User: The target is a retroviral-like aspartic protease from an unclassified Chamaesiphon.

Target sequence: MLEFDYTITKNNSPIPAINFYFANPDNPLLTCFDDCSILDTGSDVTIISYSIASKLLLKSIKRAEPLSFRGFGRKNIGVPYRILGSFNNKNYFSTKVFAIEDDVLNGEVIIGRNILNRYIITFNGLKLFFTISP

Starting minibinder: SANLSREELRRLTILAIQLLFVLNGKPVPELYESEDDEDDEGGDDFHEVPNPSGTPENRALADIANQARDALFAGDRARAEALLKELFALIAQQ

This is the structural model for those sequences.
Amino acid sequence: MLEFDYTITKNNSPIPAINFYFANPDNPLLTCFDDCSILDTGSDVTIISYSIASKLLLKSIKRAEPLSFRGFGRKNIGVPYRILGSFNNKNYFSTKVFAIEDDVLNGEVIIGRNILNRYIITFNGLKLFFTISP
Amino acid sequence: SANLSREELRRLTILAIQLLFVLNGKPVPELYESEDDEDDEGGDDFHEVPNPSGTPENRALADIANQARDALFAGDRARAEALLKELFALIAQQ
């Protein structure tokens, strides 16, 4: 079981955000992390920036359909990539994500239900922590 | 103290070469066998992967490579070049 504190935002509204770790599935020694990855049960999919995809030297998934969706106050087209992801930089999983422009995400990663539905997750808004268990 | 395995050295060498191509503004070579087409025809898109990081020594050298990558993307070419030279020298000593 992993435990994390909520993050205080600019508006002082705590959010369930973490460091989320990425690796290239073809070369797992090439890694990075994002320091504001939000657990978002309202999103079907996980969304990253093109900057993350570029830093990992990822290739897009051929024949996979781009995702068209409305969010962040605009229409977006997400490009699919396969990544290795981790909540602890130790236990990794392979999953599909969609990349959009960096300025749309404003430094955030959205962890959606394609990942969240694989775990037991408890949000404690009274004590401002959350847990992730297999 | 433990030395890197042959496979760990191969992975680090490939990463170092790829980053050298990024430094020189050249297309990144595909030096691993990879699947060019990932089939998205309704298969499971999520699976657990064994810890890919390897030994502590491999992680330490991989950290140098990742710092060089960060320096490249930050536009700090002098730092990236110095880190890559160090990485290649350490790989050659293995």

Model: All structures and binding effects here are predicted by computation rather than measured.

User: In what direction, if any, would binder mutations D40H and N66Y move predicted binding?

Model: Sharply downward. Binder N66 hydrogen-bonds to target L29 and T31. Y66 keeps some of those bonds, but binder L15 and A62 lose their packing against target L29, suggesting that the ring crowds this patch. H40 also loses a faint contact, so the blame is uncertain. The starting design remains the template.

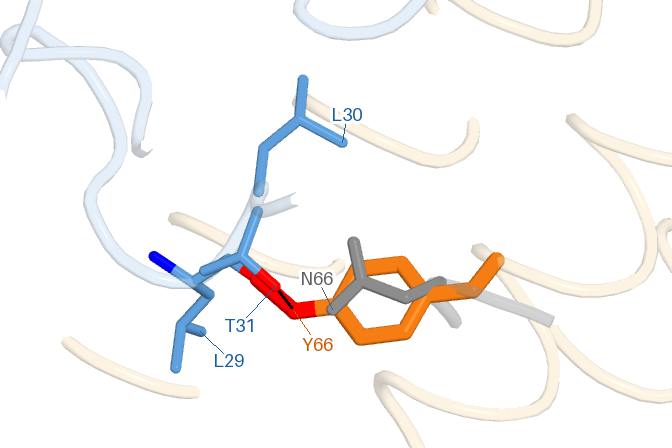
N66Y beside target L29, L30 and T31, with the old side chain gray, the new one orange and target residues blue. Dashes in these pictures mark polar contacts in a single prediction; the text goes by what most predictions agree on, which may be fewer bonds.

User: Can Y32F with E33R be regarded as beneficial for modelled engagement?

Model: Yes, and this design becomes the template. In the binder's loop, F32 gives up tyrosine's hydrogen bond to target N27 and only grazes D26. Position 33, previously free, now rests against target K59 despite their like charges. These contacts do not explain the gain.

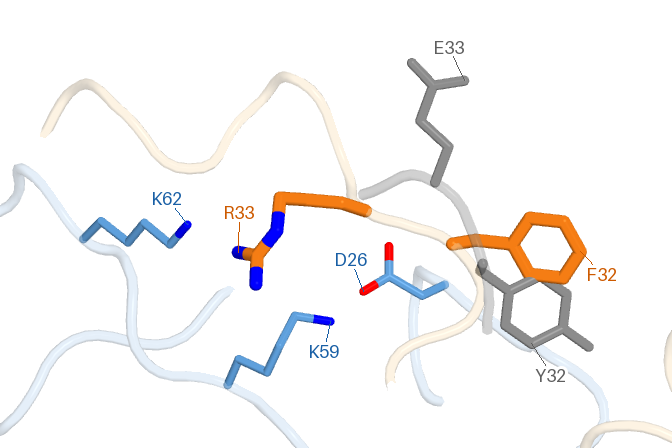
E33R and Y32F with target D26, K59 and K62, the old binder overlaid on the new pose.

User: True or false: Q18H with E38R would boost predicted affinity.

Model: False; predicted affinity goes down. In the binder's first helix, H18 sits more firmly against target L57, but in the second, R38 loses glutamate's contact with target R63. Repulsion between the arginines may contribute, though neither mutation is isolated.

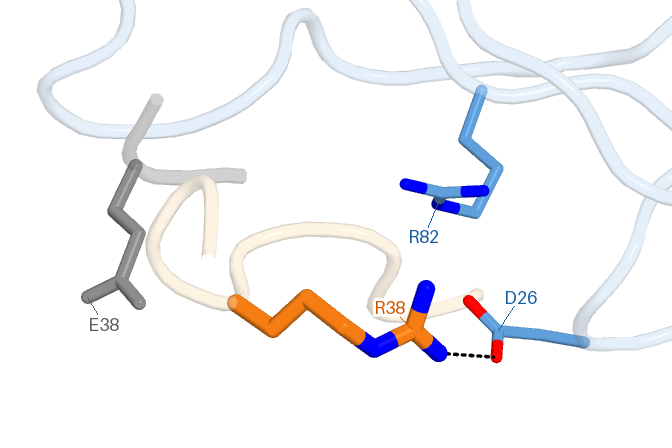
E38R with target D26 and R82, the old binder overlaid on the new pose.

User: Should I expect D40G with F73I to boost binding?

Model: No, expect a steep decline, with no reliable placement of the binder. In the template, D40 touches target A64, and F73 lies against target S54 and K55. Glycine may loosen the second helix, while isoleucine may lack the ring's reach from the third.

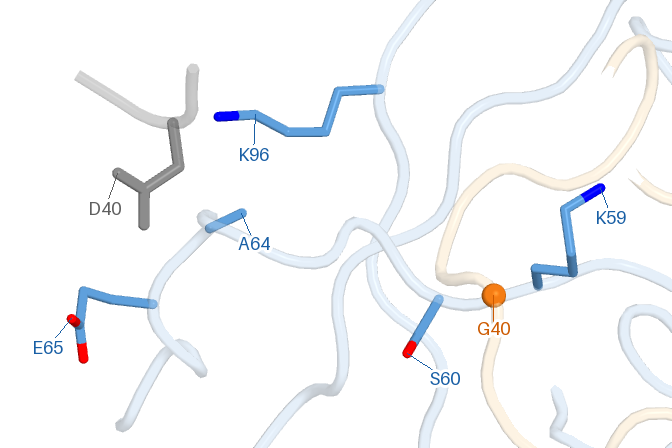
D40G overlaid on the earlier pose, with target K59, S60, A64, E65 and K96.

User: Which way would R11Q, F32E and F73N move computed binding?

Model: Far downward. Binder Q11 loses a backbone hydrogen bond to target N27, E32 makes no lasting contact, and N73 only brushes target K55. Replacing a broad ring at 73 with a small polar group is one plausible cause.

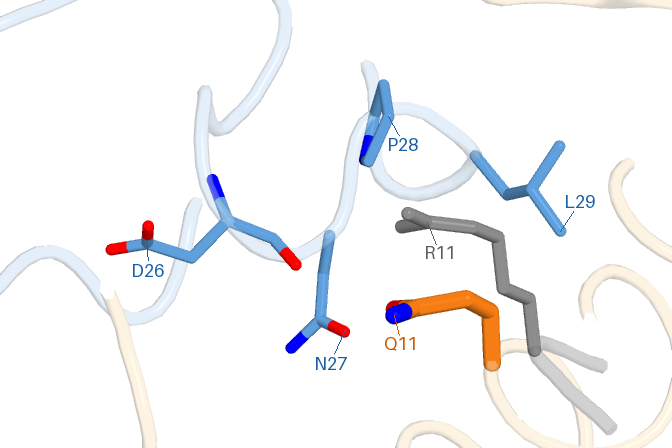
R11Q beside target D26, N27, P28 and L29.

User: Can R69K with F73Y be regarded as beneficial?

Model: No, the pair is predicted to be highly detrimental, leaving the bound arrangement uncertain. Binder R69, in the third helix, packs against target L30 and K55 and hydrogen-bonds to the backbones of T31 and K55. Lysine probably cannot bridge those sites as arginine's branched tip does, and the hydroxyl added at 73 may also fit poorly.

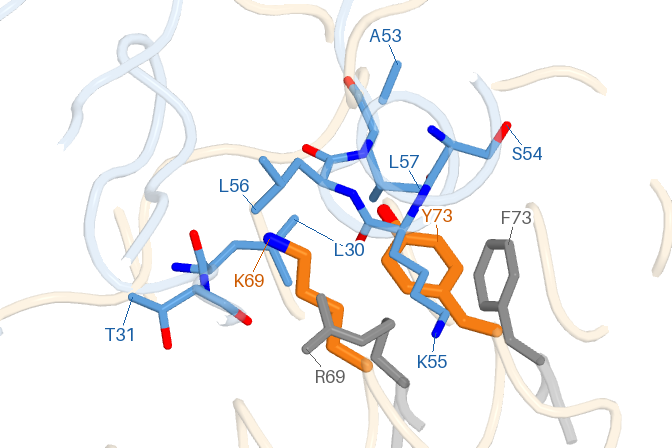
R69K and F73Y overlaid on the earlier pose, near target L30, T31, S54 and K55.

User: True or false: R11N, R69K and F73L would raise modelled affinity.

Model: False; modelled affinity falls sharply, and no dependable complex emerges. This design again replaces both binder residues that hold target K55. Keeping a positive charge at 69 and a hydrophobic group at 73 seems insufficient, although R11N could contribute.

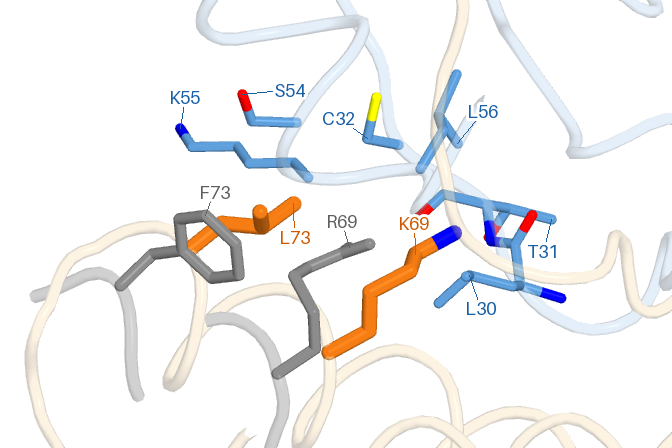
R69K and F73L overlaid on the earlier pose, near target L30, T31, S54 and K55.

User: Should I expect R11A, G42D and S53L to boost binding?

Model: Yes, a boost is predicted, and all three enter the template. Binder loop residue S53 has no stable contact, whereas L53 packs against target Y92, a natural partner for leucine. Binder A11 keeps the backbone bond to target N27, D42 stays free, and V28 gains contact with target L57. The added hydrophobic packing may explain the gain, but no mutation is isolated.

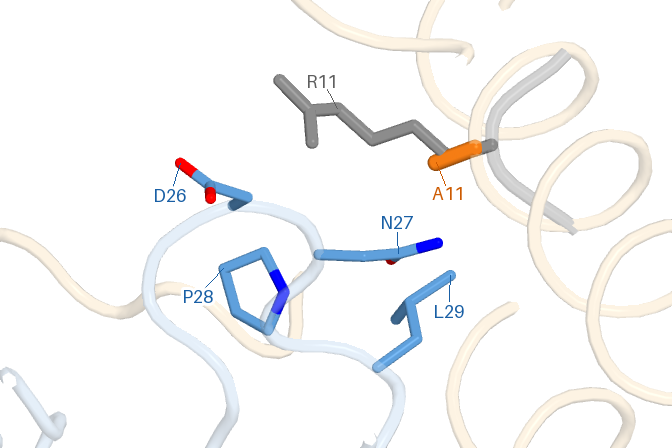
R11A beside target D26, N27, P28 and L29.

User: In what direction, if any, would D37Q with D45E move binding?

Model: No direction; predicted binding stays about level, so the template stands. Binder Q37 loses contact with target R63. Binder E45 trades hydrogen bonds with target R82 and K96 for one with T95 and a salt bridge to K96. Gains and losses may cancel.

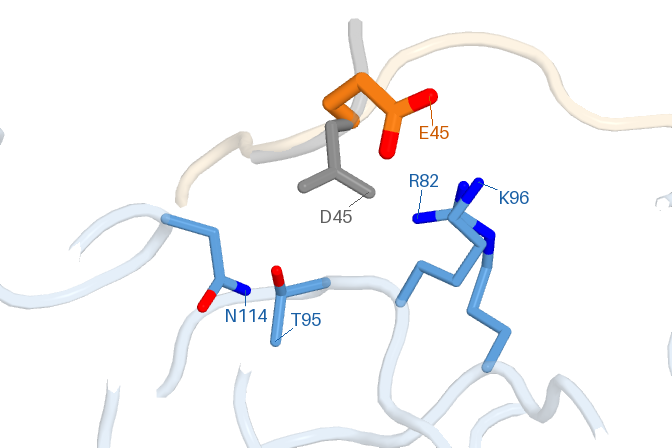
D45E beside target R82, T95, K96 and N114.

User: Can R33H with E48D be regarded as beneficial for engagement?

Model: No, the pair is predicted to be inconsequential and is not kept. Binder position 33 has no persistent contact in this template, before or after mutation. On the binder's strand, either acid at 48 merely skims target Y92 and F93, so little appears to be at stake.

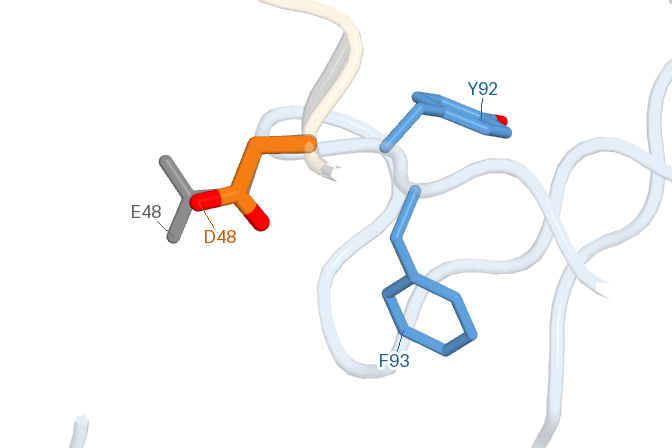
E48D beside target Y92 and F93.

User: True or false: L15Q with D39N would boost computed affinity.

Model: False; computed affinity drops greatly. Binder L15 nestles against target L29 and L30, and polar glutamine loses both. Contacts from binder A11, V28 and N58 disappear too. Since position 39 has no stable contact either way, disruption of the leucine cluster is the likelier cause.

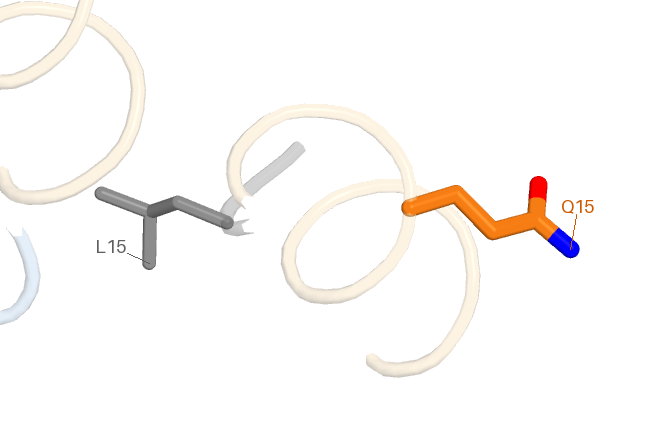
L15Q, with the old binder overlaid on the new pose.

User: Should I expect E35D, T55S and F73E to boost binding?

Model: No, expect a large decline. Binder loop positions 35 and 55 stay off the interface. E73 still touches target K55 but loses S54, and binder R69 slips off target L30. This suggests that the site favors a ring's packing over a negative charge, even beside lysine.

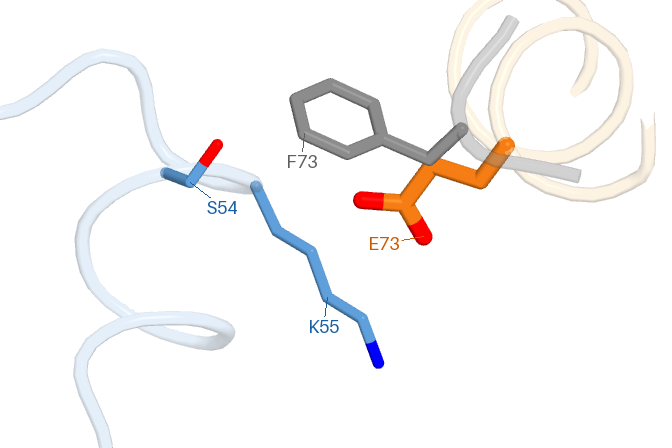
F73E beside target S54 and K55.

User: Which way, if any, would I14V with N66V move predicted binding?

Model: Neither; it stays roughly put, and the template is unchanged. Binder position 14 grazes target N27 either way. V66 gives up asparagine's hydrogen bonds and only brushes target L29 and T31. Those bonds therefore seem dispensable, which fits bulk being the trouble with N66Y.

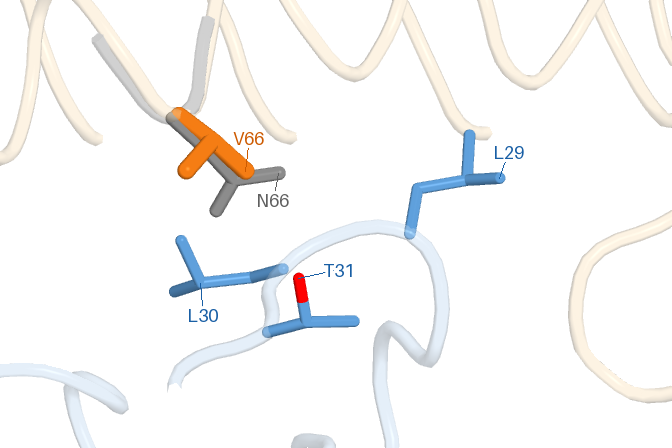
N66V beside target L29, L30 and T31.

User: Can L19N with R69A be regarded as beneficial?

Model: No, the prediction is strongly detrimental, with no trustworthy binding pose. Alanine cannot reproduce arginine's reach to the backbones of target T31 and K55, consistent with the R69K designs. Binder L19 has only a glancing contact with target L57, but asparagine there might destabilize the first helix.

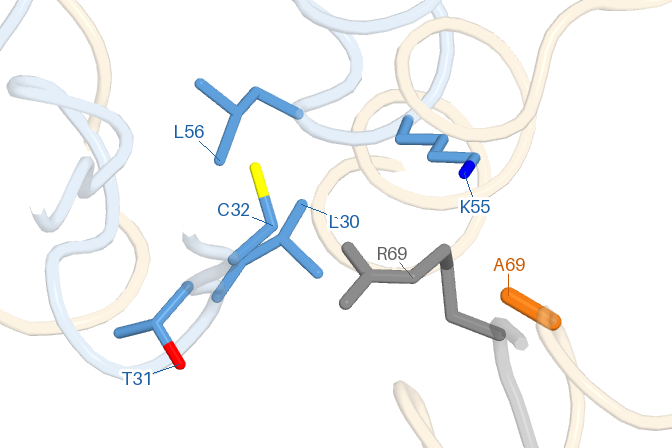
R69A overlaid on the earlier pose, near target L30, T31, C32, K55 and L56.

User: True or false: E8L with E38N would boost predicted affinity.

Model: False; predicted affinity stays about level, and neither is kept. Binder position 8 remains at the edge of target L29. N38 loses the salt bridge to target R63, but binder D40 moves against that arginine, perhaps compensating. Binder N58 also loses contact with target L29.

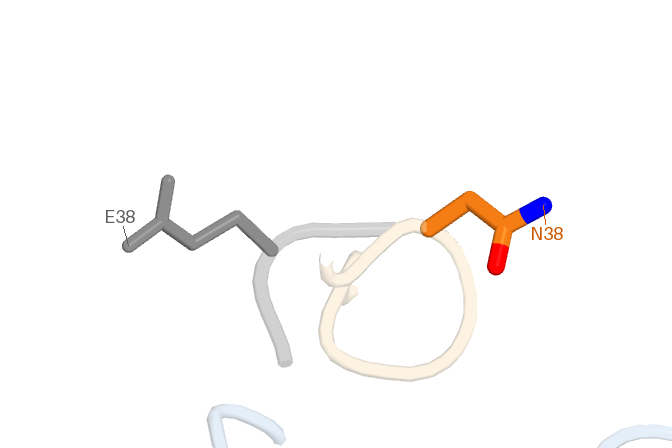
E38N, with the old binder overlaid on the new pose.

User: Should I expect F32Y with N58I to boost binding?

Model: Yes, a boost is expected, and both join the template. The partners stay the same: binder 32 lies against target D26, and binder 58, in the third helix, against target L29. Isoleucine plausibly suits that leucine better than polar asparagine, though the restored tyrosine may also help.

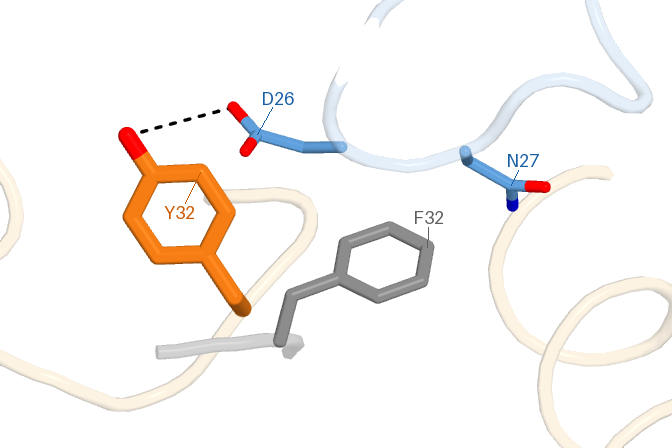
F32Y beside target D26 and N27.

User: Which design is best overall?

Model: This latest template, predicted to bind far better than the start, with a confidently modelled interface. It carries R11A, E33R, G42D, S53L and N58I, with position 32 back to tyrosine.

Final sequence: SANLSREELRALTILAIQLLFVLNGKPVPELYRSEDDEDDEDGDDFHEVPNPLGTPEIRALADIANQARDALFAGDRARAEALLKELFALIAQQ

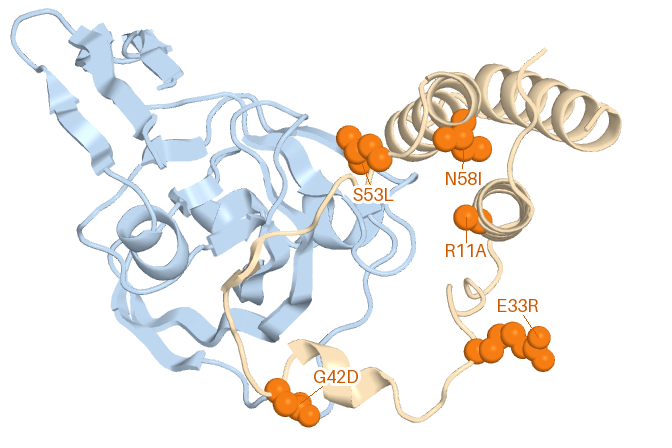
The whole final complex, with the target pale blue, the binder pale orange and side chains that differ from the start as orange spheres.

User: What does this target want from a binder?

Model: The predictions favor hydrophobic side chains around target L29 and L30, supplied by binder L12, L15, I58 and A62, and against target P28 and Y92, supplied by P52 and L53. They favor arginine at binder 69 to reach the target's backbone, and phenylalanine at 73 against target S54 and K55. Every design replacing either fares far worse, though always alongside other mutations.

Binder H47 and V49 pair backbones with target S94 and Y92, while binder F46 packs among target F93, I115, R118 and Y119. That segment looks central, but those positions are never varied.

Binder 37, 38, 45 and 48 tolerate mild substitutions, and 66 accepts valine. The predictions argue against a polar residue at 15 and, more tentatively, a bulky ring at 66 or a positive charge at 38.